Changing a minibinder against a Rhizobium N-acetyltransferase

The target is an N-acetyltransferase from Rhizobium: MTSNDAELLASTDRLVLRRFVPEDFVAYSAYRSLPEIYRFLYRDPPSPEEMRERFDTSLNSPFSEDGDTLRCAVIRREDGALVGDVSLTFANKAALQAELGYTSNPAYARKGYATEAAEAMITLSFEKFGFRRIFARLDAKNAGSIGVVERLGLRREALLIESDRFNGIWGDECVYAVLSREWAARAPNRAR

The binder starts as a 63-residue miniprotein: MYLEYWKIVEKALKIKDKEEAIKFFEKAMKELNKDMDDPEAERIKDFARKIFLSEYPRVQKKR

Structure prediction before any mutation:
Amino acid sequence: MTSNDAELLASTDRLVLRRFVPEDFVAYSAYRSLPEIYRFLYRDPPSPEEMRERFDTSLNSPFSEDGDTLRCAVIRREDGALVGDVSLTFANKAALQAELGYTSNPAYARKGYATEAAEAMITLSFEKFGFRRIFARLDAKNAGSIGVVERLGLRREALLIESDRFNGIWGDECVYAVLSREWAARAPNRAR
Amino acid sequence: MYLEYWKIVEKALKIKDKEEAIKFFEKAMKELNKDMDDPEAERIKDFARKIFLSEYPRVQKKR
């Protein structure tokens, strides 16, 4: 894939998952600057400098060793809107594990895009990258994000009680996971 | 609500003259923020200003 074309990683009925390109920065910043994005992440929104740094890191980051993150822009086919992003992070290469992340652009929320994109990313992780296990770490109060993984049939494996604290507030963390063989055996609504 | 701030950034980045781009940006942000006492709106507006200023030279460098 040339540096002038976004790398297409997956597509769904409504969405294209591709790597970010430099022209995405303002649209990425638009939703990633919103305070509600960080409500359950136990940290402040990034500074403009941090936003630029994080974005630039994702443009050409490798995806081969523990800690490497593949971050995809989630693009609506209909109009090219950036409706969010999804990511995989190598978490244990020797055990073929990766962590799933997803962030919705609030302007496009409640349309099933996060679930559709997360499903495509999990499928990609097993079919293209050969992972055996995909997991997600979610704040226990983040009902929206929990709904995504529960609708996709991921198993809740842990509740870490009061495992984090931010601004005087203690938080609990859930771990959800799925194995490649479980994903292959599930019966998505007929369509896969 | 905050999406309009970023539409202003996109428009300002297209203005060739830097001083005119800044004037457009500040006027548009002032008019949009007539509801004043929202600290998160001010934070987002300041964030958008910084992004606009940092991106402007990068966008104008393309020929």

Every structure and outcome here is computed, and none has been confirmed by experiment.

1. We begin by changing the binder's tryptophan 6 to methionine and isoleucine 51 to tyrosine. Trp6, in helix 1, rests on the target's Val26, Ser29 and Ala30, while Ile51, in helix 3, meets target Phe25 and Pro48. Predicted binding is sharply reduced, and the starting design remains the current lead. The variant has no reliable placement on the target. Either change could disturb the packing, and we cannot separate them.

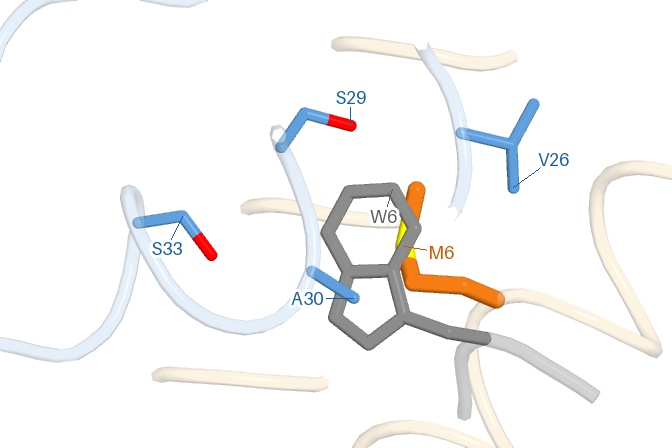
Tryptophan 6 to methionine, with the old side chain in gray, the new one in orange, and target Val26, Ser29, Ala30 and Ser33 in blue. The close-ups each come from a single predicted structure, whose polar contacts are dashed; a bond that most other predictions lack is treated as absent in the text.

2. Next comes tryptophan 6 to phenylalanine, at that same patch of target Val26, Ser29 and Ala30. Predicted binding is improved, and this becomes the current lead. Phe6 keeps all three contacts, and the binder's Leu3 now reaches target Ala30. The smaller ring may let helix 1 settle more snugly over these short side chains.

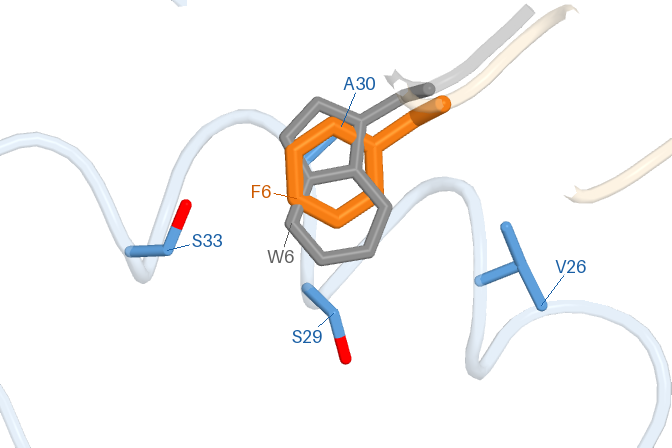
Tryptophan 6 to phenylalanine, beside target Val26, Ser29, Ala30 and Ser33.

3. This round changes glutamate 10 to leucine, aspartate 38 to serine and phenylalanine 47 to tyrosine. Glu10 touches target Val26, Asp38 sits in a loop without a steady partner, and Phe47, in helix 3, lies against target Ser33, Ser47, Pro48 and Met51. Predicted binding is essentially unchanged, so we keep the current lead. Leu10 and Tyr47 preserve the packing, and Tyr47 adds hydrogen bonds to the backbone of target Pro46 and Ser47. Elsewhere the binder gains contacts at Tyr2 and loses some at Leu3 and Glu40, so the effects may cancel.

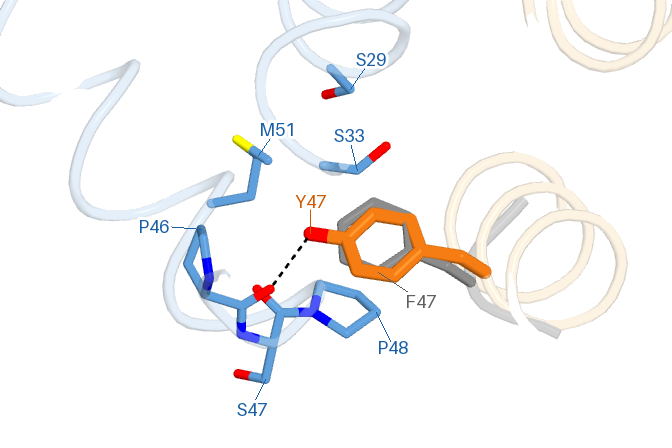
Phenylalanine 47 to tyrosine, with target Ser33, Pro46, Ser47, Pro48 and Met51.

4. Now take phenylalanine 47 to lysine alone, replacing the ring that meets target Ser33, Ser47, Pro48 and Met51. Predicted binding is greatly reduced, and the change is dropped. No dependable complex emerges. A flexible, charged chain is probably a poor substitute for a broad ring against proline and methionine.

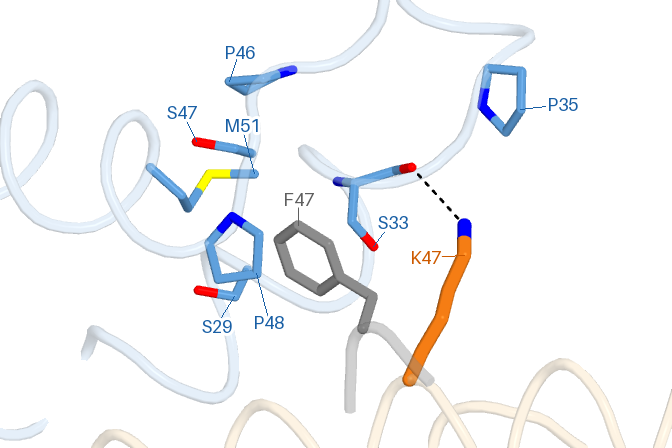
Phenylalanine 47 to lysine, near target Ser33, Ser47, Pro48 and Met51.

5. In helix 1, we change valine 9 to tyrosine and glutamate 10 to methionine. Both original residues lean on the target's Val26. The pair leaves predicted binding much reduced, and the current lead stands. The binder's position becomes uncertain. Tyrosine may be too bulky here, though the methionine could also contribute.

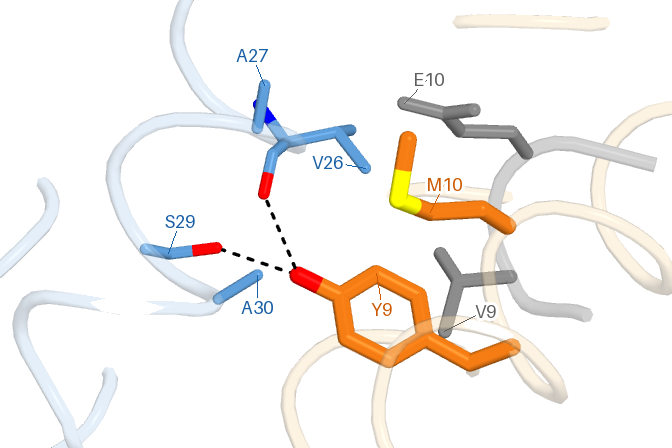
Valine 9 to tyrosine and glutamate 10 to methionine, by target Val26, Ala27, Ser29 and Ala30.

6. Here we have phenylalanine 6 to tyrosine, isoleucine 8 to valine and phenylalanine 47 to isoleucine. Phe6 covers target Val26, Ser29 and Ala30, Ile8 has no regular contact, and Phe47 occupies the patch around target Pro48. Predicted binding is reduced by a wide margin, and nothing carries forward. There is no trustworthy structure to inspect. Losing the ring at 47 is a plausible cause, as is burying a hydroxyl at 6.

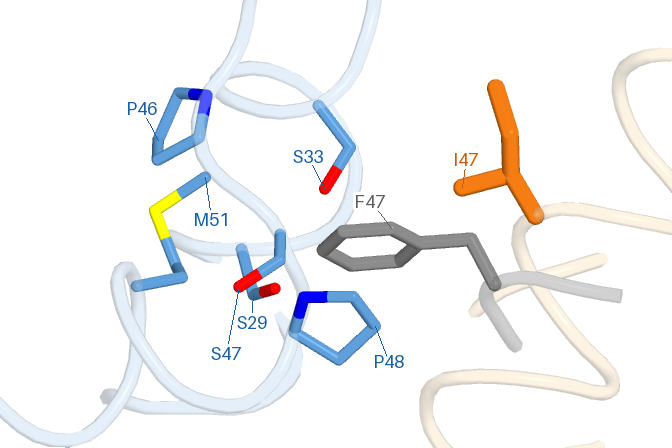
Phenylalanine 47 to isoleucine, with target Ser33, Ser47, Pro48 and Met51.

7. Along helix 3, we change glutamate 40 to leucine, arginine 43 to tryptophan and arginine 58 to tryptophan. Glu40 touches target Pro35, Arg43 hydrogen-bonds to the backbone of target Ser33, and Arg58 lies against the similarly charged target Arg52. Predicted binding is reduced, so the current lead stays. Leu40 still meets Pro35, and Trp43 contacts target Ser33, Pro35 and Pro45, but Trp58 finds no steady partner. The lost hydrogen bond and lost packing at 58 may outweigh any relief from charge repulsion.

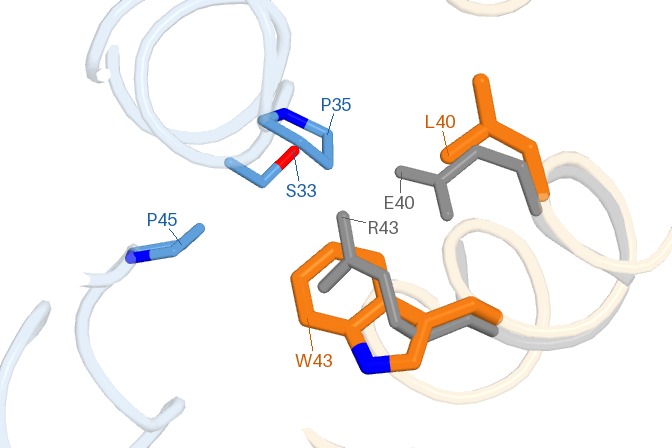
Arginine 43 to tryptophan and glutamate 40 to leucine, beside target Ser33, Pro35 and Pro45.

8. Consider glutamate 40 to proline, glutamate 55 to aspartate and arginine 58 to methionine. Glu40 meets target Pro35, and Glu55 rests on target Phe25 while forming a salt bridge with target Arg52, which the binder's Arg58 also touches. Predicted binding is severely reduced, and we discard the set. The variant cannot be placed with confidence. Proline may distort the helix, and the shorter aspartate may fall short of the salt bridge.

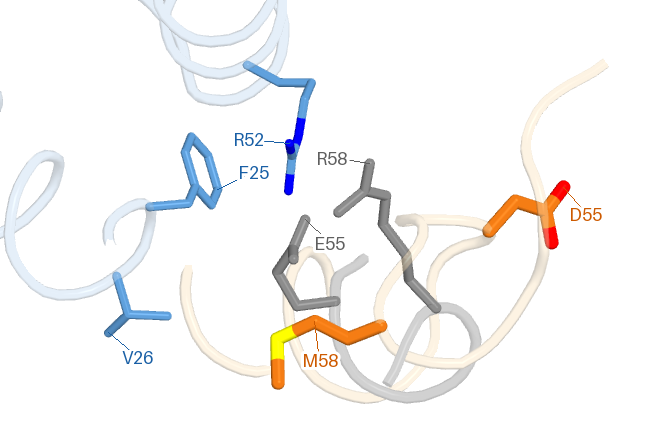
Arginine 58 to methionine and glutamate 55 to aspartate, overlaid on the earlier design's pose, with target Phe25, Val26 and Arg52.

9. We pair glutamate 40 to valine with phenylalanine 47 to threonine. The old side chains touch target Pro35 and the patch around target Pro48, respectively. The result is strongly reduced predicted binding, and neither change is kept. No clear binding arrangement appears. Threonine probably covers too little of the ring's footprint, and both new residues branch near the backbone, which helices tend to disfavor.

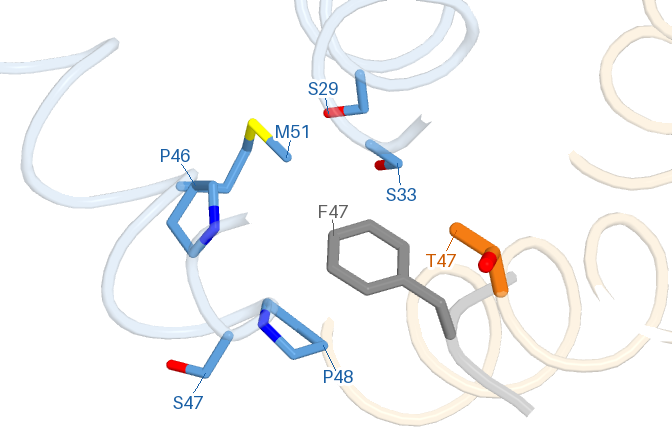
Phenylalanine 47 to threonine, near target Ser33, Ser47, Pro48 and Met51.

10. This round brings valine 9 to methionine, leucine 13 to valine and isoleucine 44 to glutamine. Val9 rests on target Val26, which Leu13 only grazes, and Ile44 brushes target Leu34 and Pro35. With predicted binding reduced, we keep the current lead. Met9 still meets Val26, Val13 loses touch, and Gln44 skims Leu34. The binder's Tyr2 trades target Leu34 for Ala27, Ala30 and Tyr31, while its Leu3 and Phe6 lose target Ala30 and Ser29, respectively. That suggests a less favorable seating of helix 1.

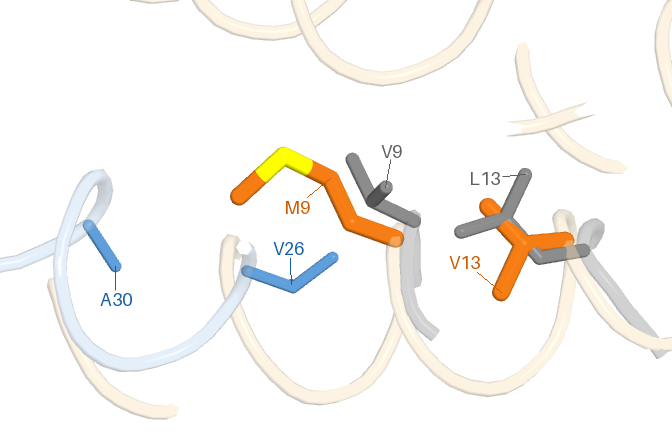
Valine 9 to methionine and leucine 13 to valine, with target Val26 and Ala30.

11. Next are leucine 13 to methionine, phenylalanine 47 to valine and glutamate 55 to glycine. Leu13 grazes target Val26, Phe47 covers the patch around target Pro48, and Glu55 engages target Phe25 and Arg52. Predicted binding is heavily reduced, and the changes are set aside. The modelled complex is too uncertain to read. Removing both the ring and the salt bridge is a likely cause, and glycine may also loosen the helix.

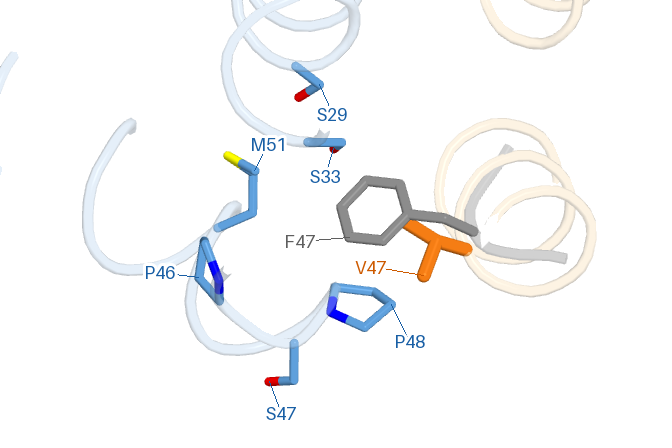
Phenylalanine 47 to valine, beside target Ser33, Ser47, Pro48 and Met51.

12. Now we change leucine 3 to glutamine, arginine 43 to tyrosine and lysine 62 to arginine. Leu3 touches target Ala30 and Ala107, Arg43 bonds to the backbone of target Ser33, and Lys62 has no steady contact in the current lead. Predicted binding is improved, and all three carry forward. The new contacts are light: Gln3 with target Asn105, Ala107 and Tyr108, Tyr43 with target Ser33, Pro45 and Pro46, and Arg62 with target Pro22. The binder's Ile44 also settles onto target Ser33 and Leu34, which may help, but no single change can take the credit.

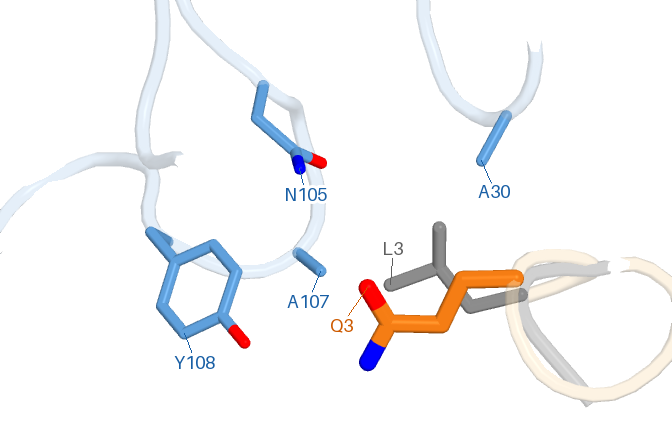
Leucine 3 to glutamine, with target Ala30, Asn105, Ala107 and Tyr108.

13. Back in helix 1, we try tyrosine 2 to leucine and valine 9 to alanine. Tyr2 lies on target Leu34, and Val9 on target Val26. Together they give improved predicted binding and a new current lead. Leu2 keeps the Leu34 contact, Ala9 only brushes Val26, and the binder's Gln3 now presses against target Ala30, Tyr31 and Leu34. Smaller side chains may allow this helix a closer fit.

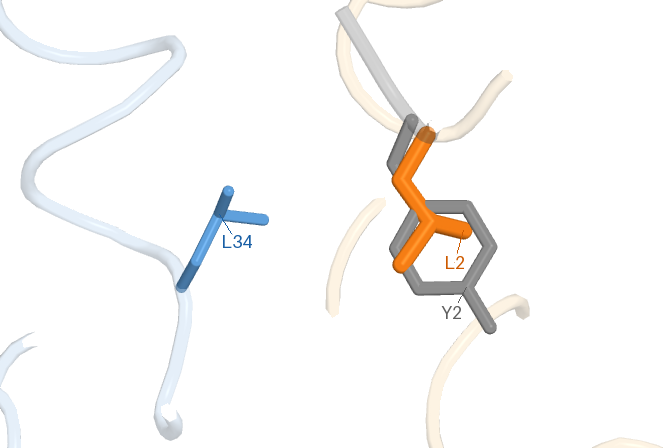
Tyrosine 2 to leucine, next to target Leu34.

14. In helix 3, we change glutamate 40 to histidine, isoleucine 51 to glutamine and glutamate 55 to leucine. Glu40 meets target Pro35, Ile51 sits among target Phe25, Ser29 and Pro48, and Glu55 touches target Phe25 and pairs with Arg52. Predicted binding is drastically reduced, leaving the current lead in place. No convincing placement is found. Putting a polar group in a greasy patch and removing a salt bridge could each be costly.

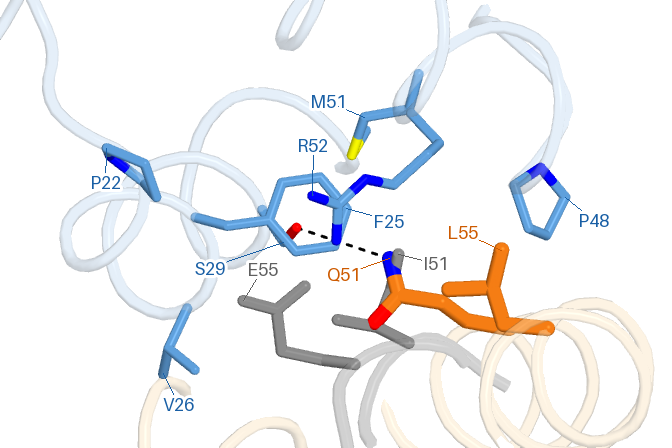
Isoleucine 51 to glutamine and glutamate 55 to leucine, near target Phe25, Ser29, Pro48 and Arg52.

15. This round combines aspartate 35 to leucine with glutamate 40 to leucine. The binder's Asp35, in helix 2, has no steady contact, while Glu40 rests on target Pro35. Predicted binding is improved, and both changes are kept. Leu35 stays off the interface, and Leu40 meets Pro35. A nonpolar side chain plausibly suits the proline ring, but the unchanged contacts do not explain the gain, and Leu40 was also in the set dropped in round 7.

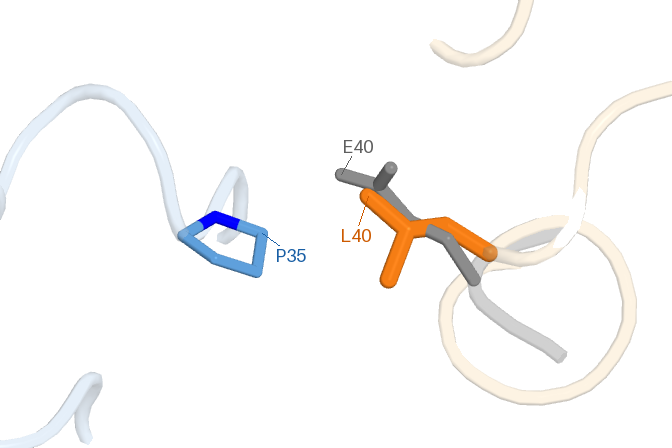
Glutamate 40 to leucine, beside target Pro35.

The best design carries the changes from rounds 2, 12, 13 and 15, and its predicted binding is greatly improved over the start: MLQEYFKIAEKALKIKDKEEAIKFFEKAMKELNKLMDDPLAEYIKDFARKIFLSEYPRVQKRR

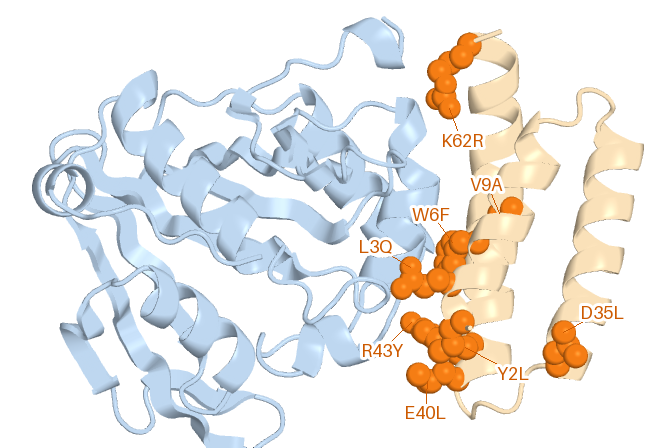
The whole final complex, with the target in pale blue, the binder in pale orange, and side chains that differ from the start as orange spheres.

So what does this target want? In binder helix 1, the predictions favor phenylalanine at 6, over target Val26, Ser29, Ala30 and Ser33, the only gain traced to a single change. Around it they favor leucine at 2 against target Leu34, a small residue at 9, and glutamine at 3, which in the final model hydrogen-bonds to target Asn105.

In helix 3, they favor an aromatic ring at 47 against target Pro48 and Met51, isoleucine at 51 against target Phe25, and nonpolar side chains at 40 and 44 along target Ser33 to Pro35. Salt bridges complete the modelled interface, from Glu55 to target Arg52 and from Arg62 to target Glu23.

The predictions argue most clearly against lysine at 47, and every other variant without a ring there also fares badly. With less certainty, because the changes come in groups, they discourage bulk at 9, methionine or tyrosine at 6, tyrosine or glutamine at 51, and giving up glutamate at 55.